Client: What surface of the target does this nanobody cover?

Consultant: It covers a largely hydrophobic patch of helices and neighbouring loops on a mycobacterial short chain dehydrogenase family protein. The structures and binding effects here may be plausible, but all are computed rather than measured.

Client: These are the sequences, numbered sequentially along each chain rather than by an antibody scheme.

Target: MNNAAIPKRRAVTALKPDDVEEVMRVNFFAPMRMTLALLPRMLARRSGIVVNVSSVGGRLGITHEAAYCASKFALCGWSEAMAVDLAGTGVSVKLVQPGPVDTEIWDRPDNDEPLYRGPKVGADLVAEGIVAAIGSDRFEHYLPEVMALKDVVDAKNADLDAFIAGAAAMTWQ

Starting nanobody: QVQLQESGGGLVQPGGSLRLSCAASGTIADILYIGWYRQAPGKERELVASIFMPSFTIYAESVEGRFTISRDNVKNTLYLQMNSLKPEDTAMYYCRDMDTNSWGQGTQVTVSS

Predicted complex (target, then binder):
């Protein structure tokens, strides 16, 4: 499967600008450039589906994931604005928000150890979610649905200060 | 394969209190998203309260201010403190590990005048 995403698990107090720029380049600028290159042909034929794979970290600020979350939030904002601009053109935009995915992203060197130790979503489930998004009229898809991650995002948006306070209660050192 | 076992249900008068417990066979501190659901007769299961790791709590509007969810990592137990109980709180209450979609067997709460 195509994995266009890289991590930089690090507390913001130890994060370096070059690391953030690299994460943005891979996770946001690359898919943005691909989309802009292909979009004129989709518009000319009045058909096409752009599927952006972000992350629940594109809707939630996650401890030690500031660079990653920034890149995935950017992809979410980009995807929303695209969907608005492309309404009625025959080109649609889908946004897929996986939870923790079982890929090499957890094992990359020069990253702090992951705080999450639970089960990870298989790449097959992400692929199934992409297929479902293509067949759906909904813009945004959280995976796996049974994990109910949309509920967490909705609650965070309803009270961001409470979310930040709750997330800040964790100490790892 | 987390095993979950609820306890603490029972019969209570309106305005009373109960504390539900959910014992986990695995390590509850490692669960990212865990909570309590309830199902009244003839209705679908609905979320009552949940914790997203580490301490972000989420409550259904109908119970906010009356119910408190908490987690005790030493005792490896999830709690639901239910105060100011109403007849509409009558339901089977389930503990759910959302990470694995594991459910307990449920404990009955009945609030009757």
């Amino acid at each position: 499967m195509n994995n266009a995403a890289i991590p930089k698990r690090r507390a913001v107090t130890a994060l370096k600008p070059d690391d953030v720029e690299e994460v943005m380049r891979v996770n946001f600028f690359a898919p943005m450039r691909m989309t802009l290159a292909l979009l004129p042909r989709m518009l000319a034929r009045r058909s096409g589906i752009v599927v952006n794979v972000s992350s629940v970290g594109g809707r939630l600020g996650i401890t030690h994931e500031a660079a990653y979350c920034a890149s995935k939030f950017a992809l979410c904002g980009w995807s929303e604005a695209m969907a608005v601009d492309l309404a009625g053109t025959g080109v649609s935009v889908k946004l897929v928000q996986p939870g923790p995915v079982d890929t090499e992203i957890w094992d990359r060197p020069d990253n702090d150890e992951p705080l999450y130790r639970g089960p990870k979503v298989g790449a097959d489930l992400v692929a199934e979610g992409i297929v479902a998004a293509i067949g759906s009229d909904r813009f945004e898809h959280y995976l796996p649905e049974v994990m109910a991650l949309k509920d967490v995002v909705d609650a965070k948006n309803a009270d961001l200060d409470a979310f930040i306070a709750g997330a800040a209660a964790m100490t790892w050192q | 394969q987390v095993q979950l076992q609820e306890s603490g249900g029972g019969l209570v008068q309106p305005g009373g209190s109960l504390r539900l417990s959910c014992a986990a066979s695995g390590t509850i501190a490692d669960i990212l998203y865990i909570g309590w659901y309830r199902q009244a007769p003839g209705k679908e299961r609905e979320l009552v309260a949940s914790i997203f790791m580490p301490s972000f709590t989420i409550y259904a509007e109908s119970v906010e201010g009356r119910f408190t969810i908490s987690r005790d990592n030493v005792k490896n137990t999830l709690y639901l403190q239910m105060n100011s109980l109403k007849p509409e709180d009558t339901a089977m209450y389930y503990c759910r590990d959302m990470d694995t979609n594991s459910w307990g067997q449920g404990t009955q709460v009945t609030v009757s005048s």

The first step mutates the binder with L32F+Y33L+M53F+F56Y. What do the original residues touch?

Consultant: On the target, Leu32 meets Tyr116 and Met147, Tyr33 meets Ala148 and Val152, and Met53 meets Met170. Phe56 lies against Val152, Ala155, Lys156, Ala162 and Phe163. The variant is a far poorer predicted binder. It has no reliable pose, so no single mutation can be blamed.

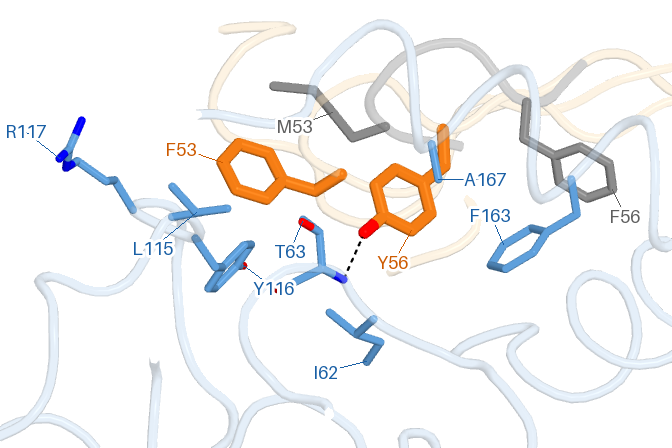
F56Y and M53F near target Tyr116, Arg117 and Phe163, with old side chains gray, new ones orange and target residues blue. Each close-up shows one of several predicted models, with close polar atoms joined by dashes; only those that persist from model to model count as bonds in the text.

Client: What about L32I+F56L+R96N+M98A?

Consultant: Besides changing Leu32 and Phe56, this replaces Arg96, which hydrogen-bonds to the backbone of target Val146, and Met98, which touches target Met147. It is predicted to impair binding severely. The pose is uncertain; shortening several side chains may leave too little grip.

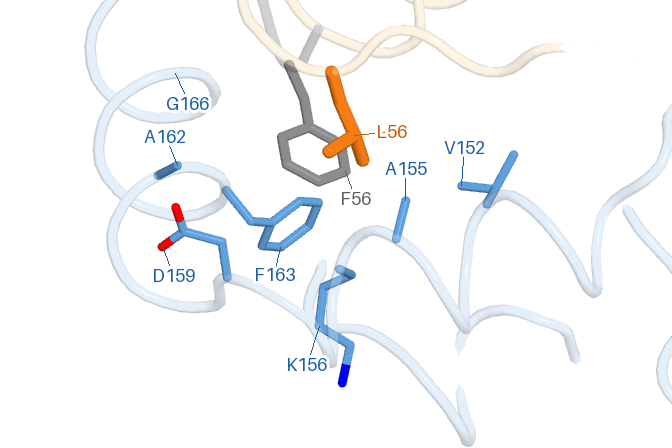
F56L beside target Val152, Ala155, Lys156 and Phe163.

Client: And F52L+P54L+F56Y+N101T?

Consultant: Phe52 contacts target Leu60, Val152 and Phe163, Pro54 rests on target Gly166, Ala167 and Met170, and Asn101 meets target Val146. Changing them along with Phe56 is predicted to be very harmful. No clear pose emerges, perhaps because so much of CDR2 is altered.

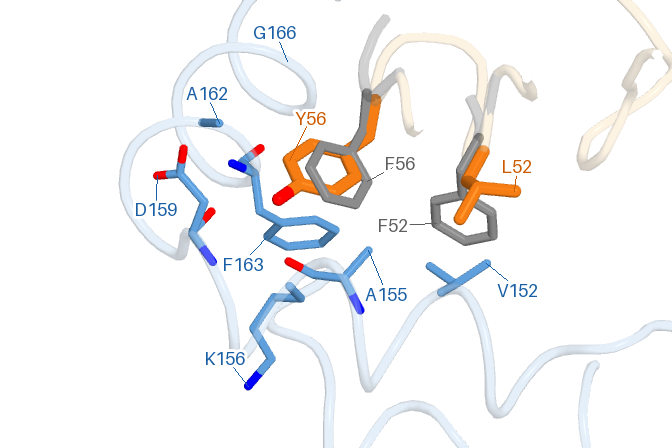
F56Y and F52L on the earlier design's pose, near target Val152, Lys156 and Phe163.

Client: In CDR3, Asp99 touches target Pro119 and Thr100 grazes it. How does D99F+T100R fare?

Consultant: It is a better predicted binder and becomes the current lead. Phe99 reaches target Tyr116, Pro119, Met147 and Leu149, and Arg100 settles against Pro119, although Phe56 loses Val152 and Met98 loosens from Met147. A ring probably suits these nonpolar neighbours better than a carboxylate, but the mutations share the credit.

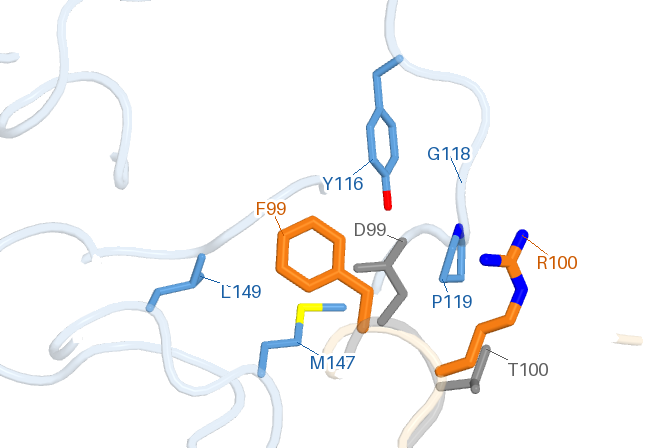
D99F and T100R with target Tyr116, Pro119, Met147 and Leu149.

Client: From there, what does F52L+S55P+R96Y+F99L do?

Consultant: It replaces the rings at 52 and 99, plus Ser55 and Arg96, which hydrogen-bond to the target backbone at Gly166 and Val146 respectively. This is predicted to impair binding greatly, leaving no dependable pose. Proline lacks a backbone NH, which could be one of several problems.

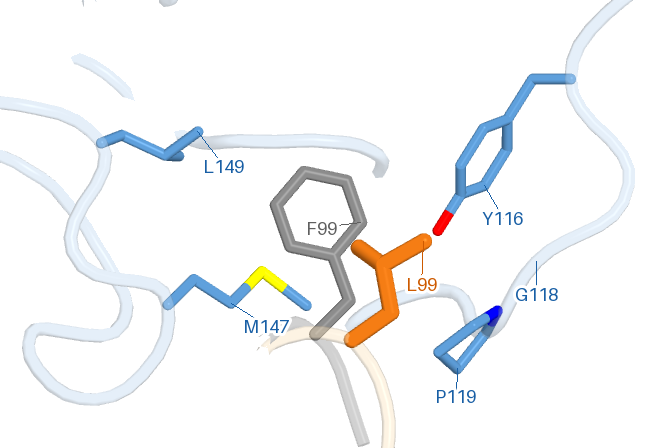
F99L on the earlier design's pose, beside target Tyr116, Pro119 and Met147.

Client: And F52I+P54L+F56G+F99M?

Consultant: Pro54 now touches target Ala169 and Met170, while the phenylalanines cover target residues including Leu60, Phe163 and Pro119. The result is a much poorer predicted binder, with its placement unresolved. Stripping out the rings plausibly removes too much hydrophobic surface.

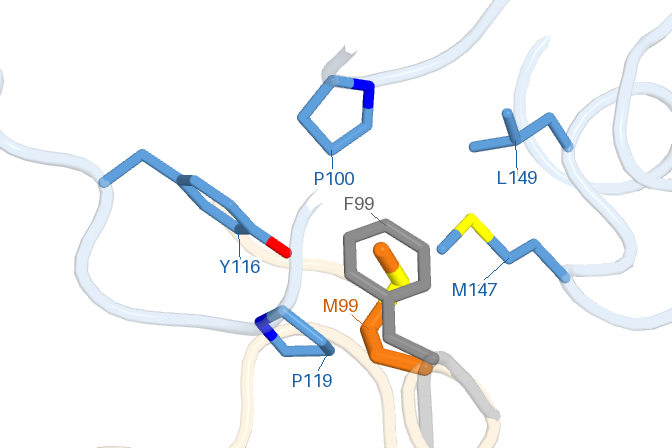
F99M on the earlier design's pose, near target Pro119, Met147 and Leu149.

Client: Tyr33 and Phe52 both touch target Val152, with Tyr33 also on Ala148 and Phe52 on Leu60 and Phe163. What about Y33R+F52Y?

Consultant: The pair is predicted to be very harmful. Arg33 hydrogen-bonds to the backbone of target Met147 and Ala148, and Tyr52 keeps the old ring's contacts. However, binder Arg96 loses its bond to Val146 and Phe99 leaves Tyr116, which may outweigh the gains.

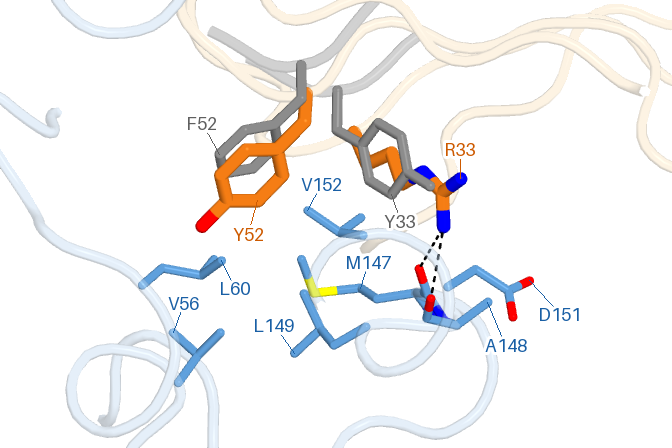
Y33R and F52Y near target Leu60, Met147, Ala148 and Val152.

Client: What about Y33R+F52Y+T57K+M98F?

Consultant: Added to that pair are mutations of Thr57, which has no lasting target contact, and Met98, which only brushes target Val146 and Met147. The set is predicted to improve binding and becomes the current lead.

The pose shifts. Arg33 again bonds to the target backbone, and it joins Phe98 and Leu32 against Met147. Binder Asp30 gains target Arg117 and Leu32 gains target Pro100, while Tyr52 leaves Phe163 and binder residues 53 and 54 leave Met170. Comparison with the previous step shows that T57K+M98F makes the difference. Phe98 seems the likelier cause, since Lys57 has no stable contact, but they are not tested separately.

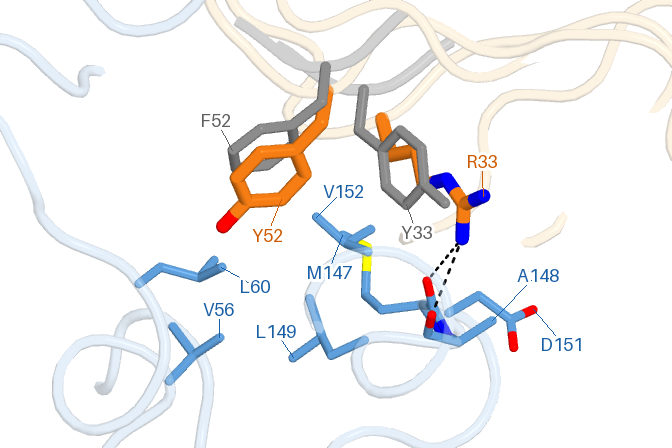
Y33R and F52Y with target Leu60, Met147, Ala148 and Val152.

Client: Phe98 lies on target Met147 and Arg100 on target Pro119. Does F98L+R100K matter?

Consultant: Yes, it is predicted to impair binding sharply. Leu98 still touches Met147, but Lys100 finds no steady partner, and binder Pro54 trades Gly166 and Trp172 for Met170. The flat ring and guanidinium group may offer surfaces that their replacements cannot match.

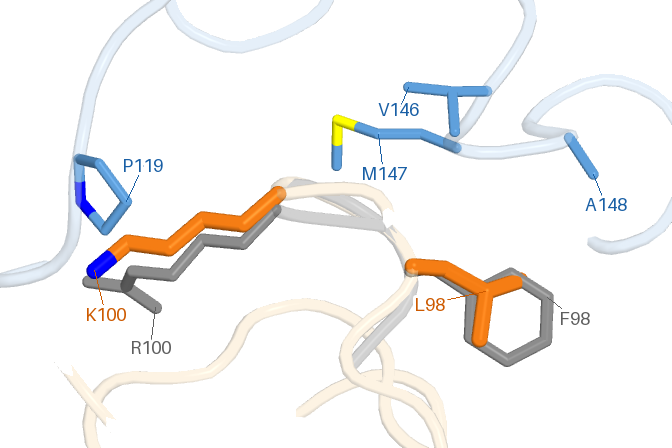
F98L and R100K near target Pro119 and Met147.

Client: How about L32R+P54N?

Consultant: Leu32 sits among target Pro100, Tyr116 and Met147, and Pro54 against target Gly166, Ala167, Thr171 and Trp172. This variant is a far poorer predicted binder. Arg32 keeps only Tyr116, and Asn54 merely skims the target. Binder Arg33 also loses its bond to Met147, Phe98 leaves Met147 and Met53 leaves Trp172. Polar side chains probably fit these spots badly.

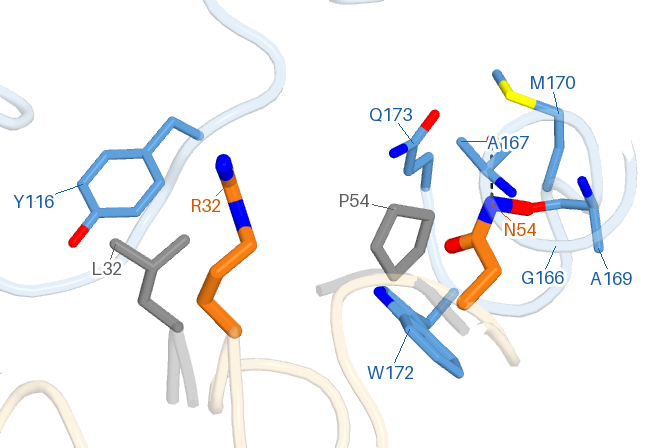
P54N and L32R with target Tyr116, Gly166 and Trp172.

Client: Asp30 touches target Arg117, and Phe99 now spans target Pro119, Lys120, Val121, Pro144 and Met147. What comes of D30N+F99D?

Consultant: It is predicted to be harmful. Asn30 adds a hydrogen bond to the Arg117 backbone, and binder Tyr52 regains Phe163. Asp99 bonds to target Tyr116 but keeps only Pro119 of the ring's partners. The new bonds apparently do not repay the lost hydrophobic contact.

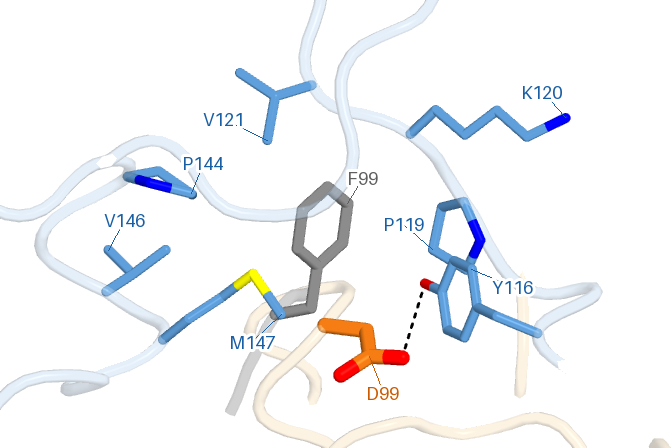
F99D among target Tyr116, Pro119, Val121 and Met147.

Client: And S55T+F98N?

Consultant: Ser55 makes a backbone-to-backbone hydrogen bond with target Gly166 and touches Thr171, while Phe98 covers target Met147. These mutations are predicted to impair binding heavily. No trustworthy pose remains; a polar amide beside methionine, or branching at 55, could be responsible.

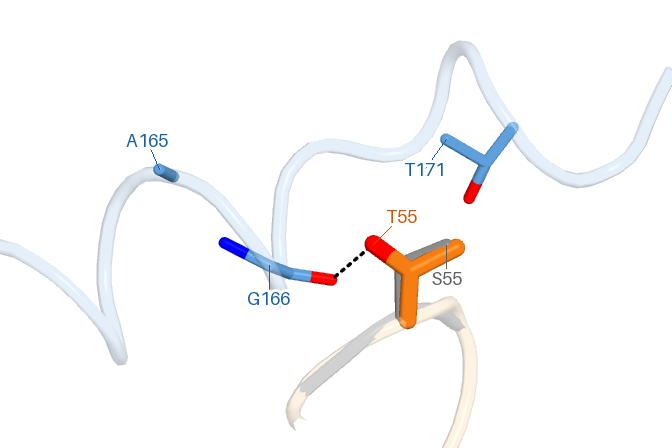
S55T near target Ala165, Gly166 and Thr171.

Client: Met53 touches target Tyr116 and Trp172, and Ser55 holds target Gly166. What about M53I+S55R?

Consultant: That is predicted to be harmless, with no clear gain, so the current lead stays. Ile53 keeps the same partners. Arg55 preserves the Gly166 bond and adds bonds to the backbone of target Thr171 and Gln173. A main-chain bond can survive a side-chain swap, though the contacts do not explain why the extra bonds bring nothing.

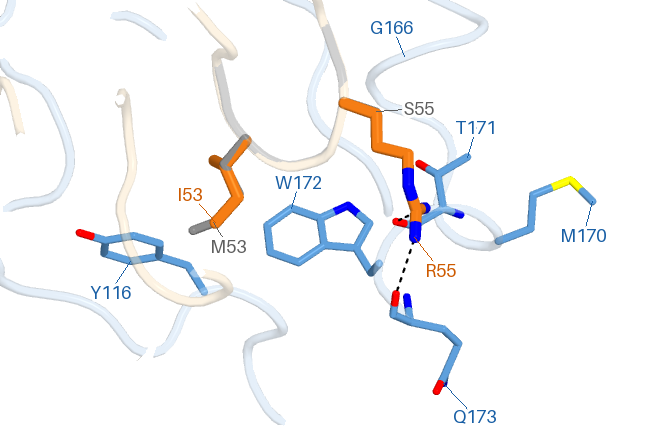
S55R and M53I with target Tyr116, Gly166, Thr171, Trp172 and Gln173.

Client: What does P54Y+F56L do?

Consultant: Pro54 nestles by target Gly166 and Trp172, and Phe56 by target Val152, Ala155 and Phe163. Replacing both gives a much poorer predicted binder with no convincing pose. Tyrosine may crowd the proline's site, while leucine may underfill the ring's.

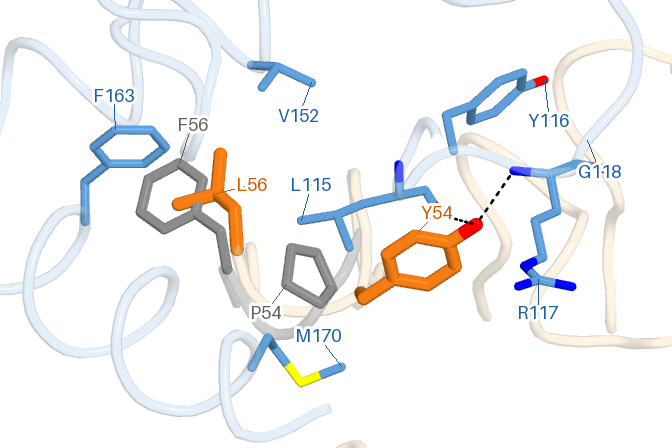
F56L and P54Y near target Tyr116, Val152, Phe163 and Met170.

Client: And F98R+R100N, at the residues touching target Met147 and Pro119?

Consultant: Binding is predicted to be greatly impaired, and the nanobody has no definite placement. A charge beside Met147 could be costly, and asparagine may be too short for Pro119.

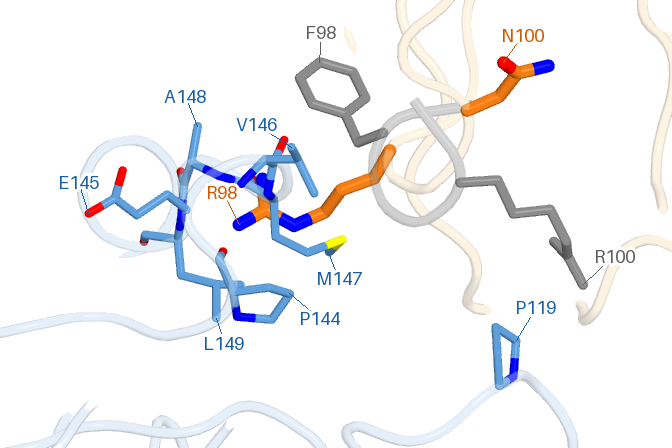
F98R and R100N on the earlier design's pose, near target Pro119 and Met147.

Client: How does D30Y+R33M+F56Y+F98R fare?

Consultant: On the target, Asp30 meets Arg117, Arg33 bonds to Met147 and Ala148, Phe56 lies by Phe163, and Phe98 covers Met147. The combination is predicted to be very harmful, and its pose is doubtful. Methionine cannot make arginine's side-chain hydrogen bonds, but any of these mutations could contribute.

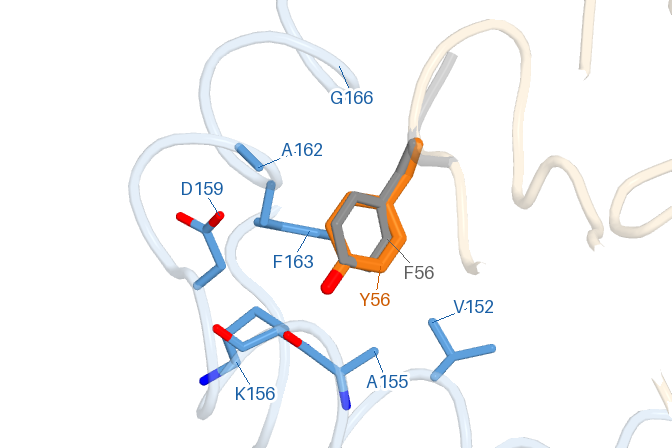
F56Y on the earlier design's pose, among target Val152, Lys156, Asp159 and Phe163.

Client: Tyr52 contacts target Leu60 and Val152, and Phe98 target Met147. What about Y52N+F98Y?

Consultant: It is a far poorer predicted binder, without a secure pose. Asparagine probably leaves Leu60 and Val152 poorly covered, though the added hydroxyl at 98 may also matter.

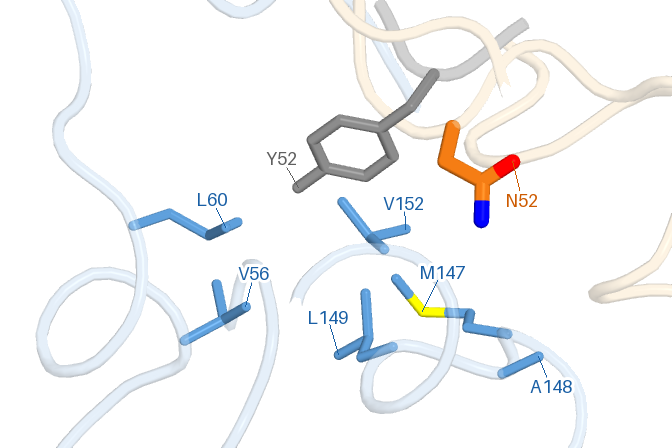
Y52N near target Leu60, Leu149 and Val152.

Client: And Y52R+F56W, where both old rings touch target Val152?

Consultant: This is predicted to impair binding severely, with no credible pose. Arginine would bring charge to a hydrophobic spot, and tryptophan may be too bulky for the site at 56.

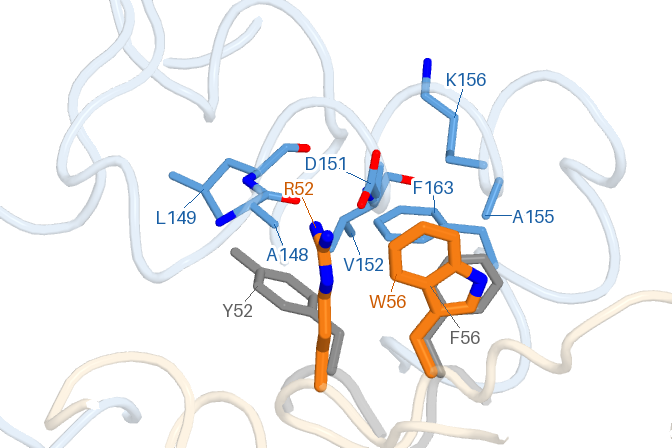
F56W and Y52R on the earlier design's pose, near target Val152, Ala155 and Phe163.

Client: Which design is best overall?

Consultant: The one from step eight, carrying Y33R+F52Y+T57K+M98F+D99F+T100R. It is a far better predicted binder than the start, and its interface is modelled with confidence.

Final nanobody: QVQLQESGGGLVQPGGSLRLSCAASGTIADILRIGWYRQAPGKERELVASIYMPSFKIYAESVEGRFTISRDNVKNTLYLQMNSLKPEDTAMYYCRDFFRNSWGQGTQVTVSS

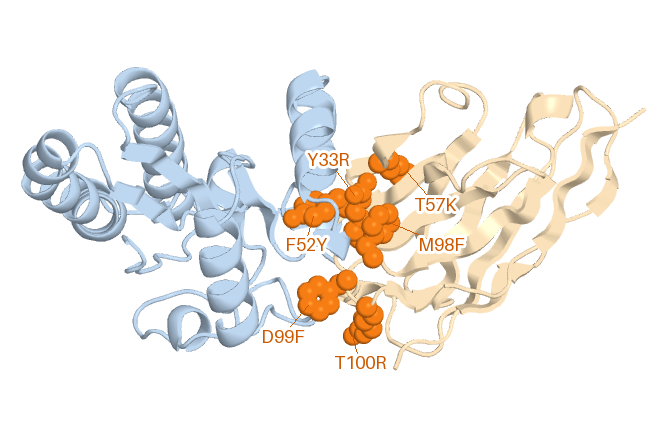
The whole final complex, with the target pale blue, the binder pale orange and side chains that differ from the start as orange spheres.

Client: What does this target want from a binder?

Consultant: The predictions favor broad hydrophobic coverage, though mutations always come in groups, so single-position preferences are inferences. In CDR2, they favor an aromatic at 52 over target Leu60 and Val152, Pro54 by target Gly166 and Trp172, and Phe56 against target Ala155 and Phe163. Target Met147 is best surrounded by binder Leu32, Phe98 and Phe99, with binder Arg100 on the neighbouring Pro119.

Hydrogen bonds to the target backbone come from binder Arg96, the main chain at 55 and Arg33, although Y33R+F52Y pays off only alongside T57K+M98F. Positions 53 and 55 allow some variation. The predictions argue against replacing Phe56 or Pro54, shrinking the ring at 52, putting polar residues at 32, 98 or 99, and giving up hydrophobic contact for extra hydrogen bonds.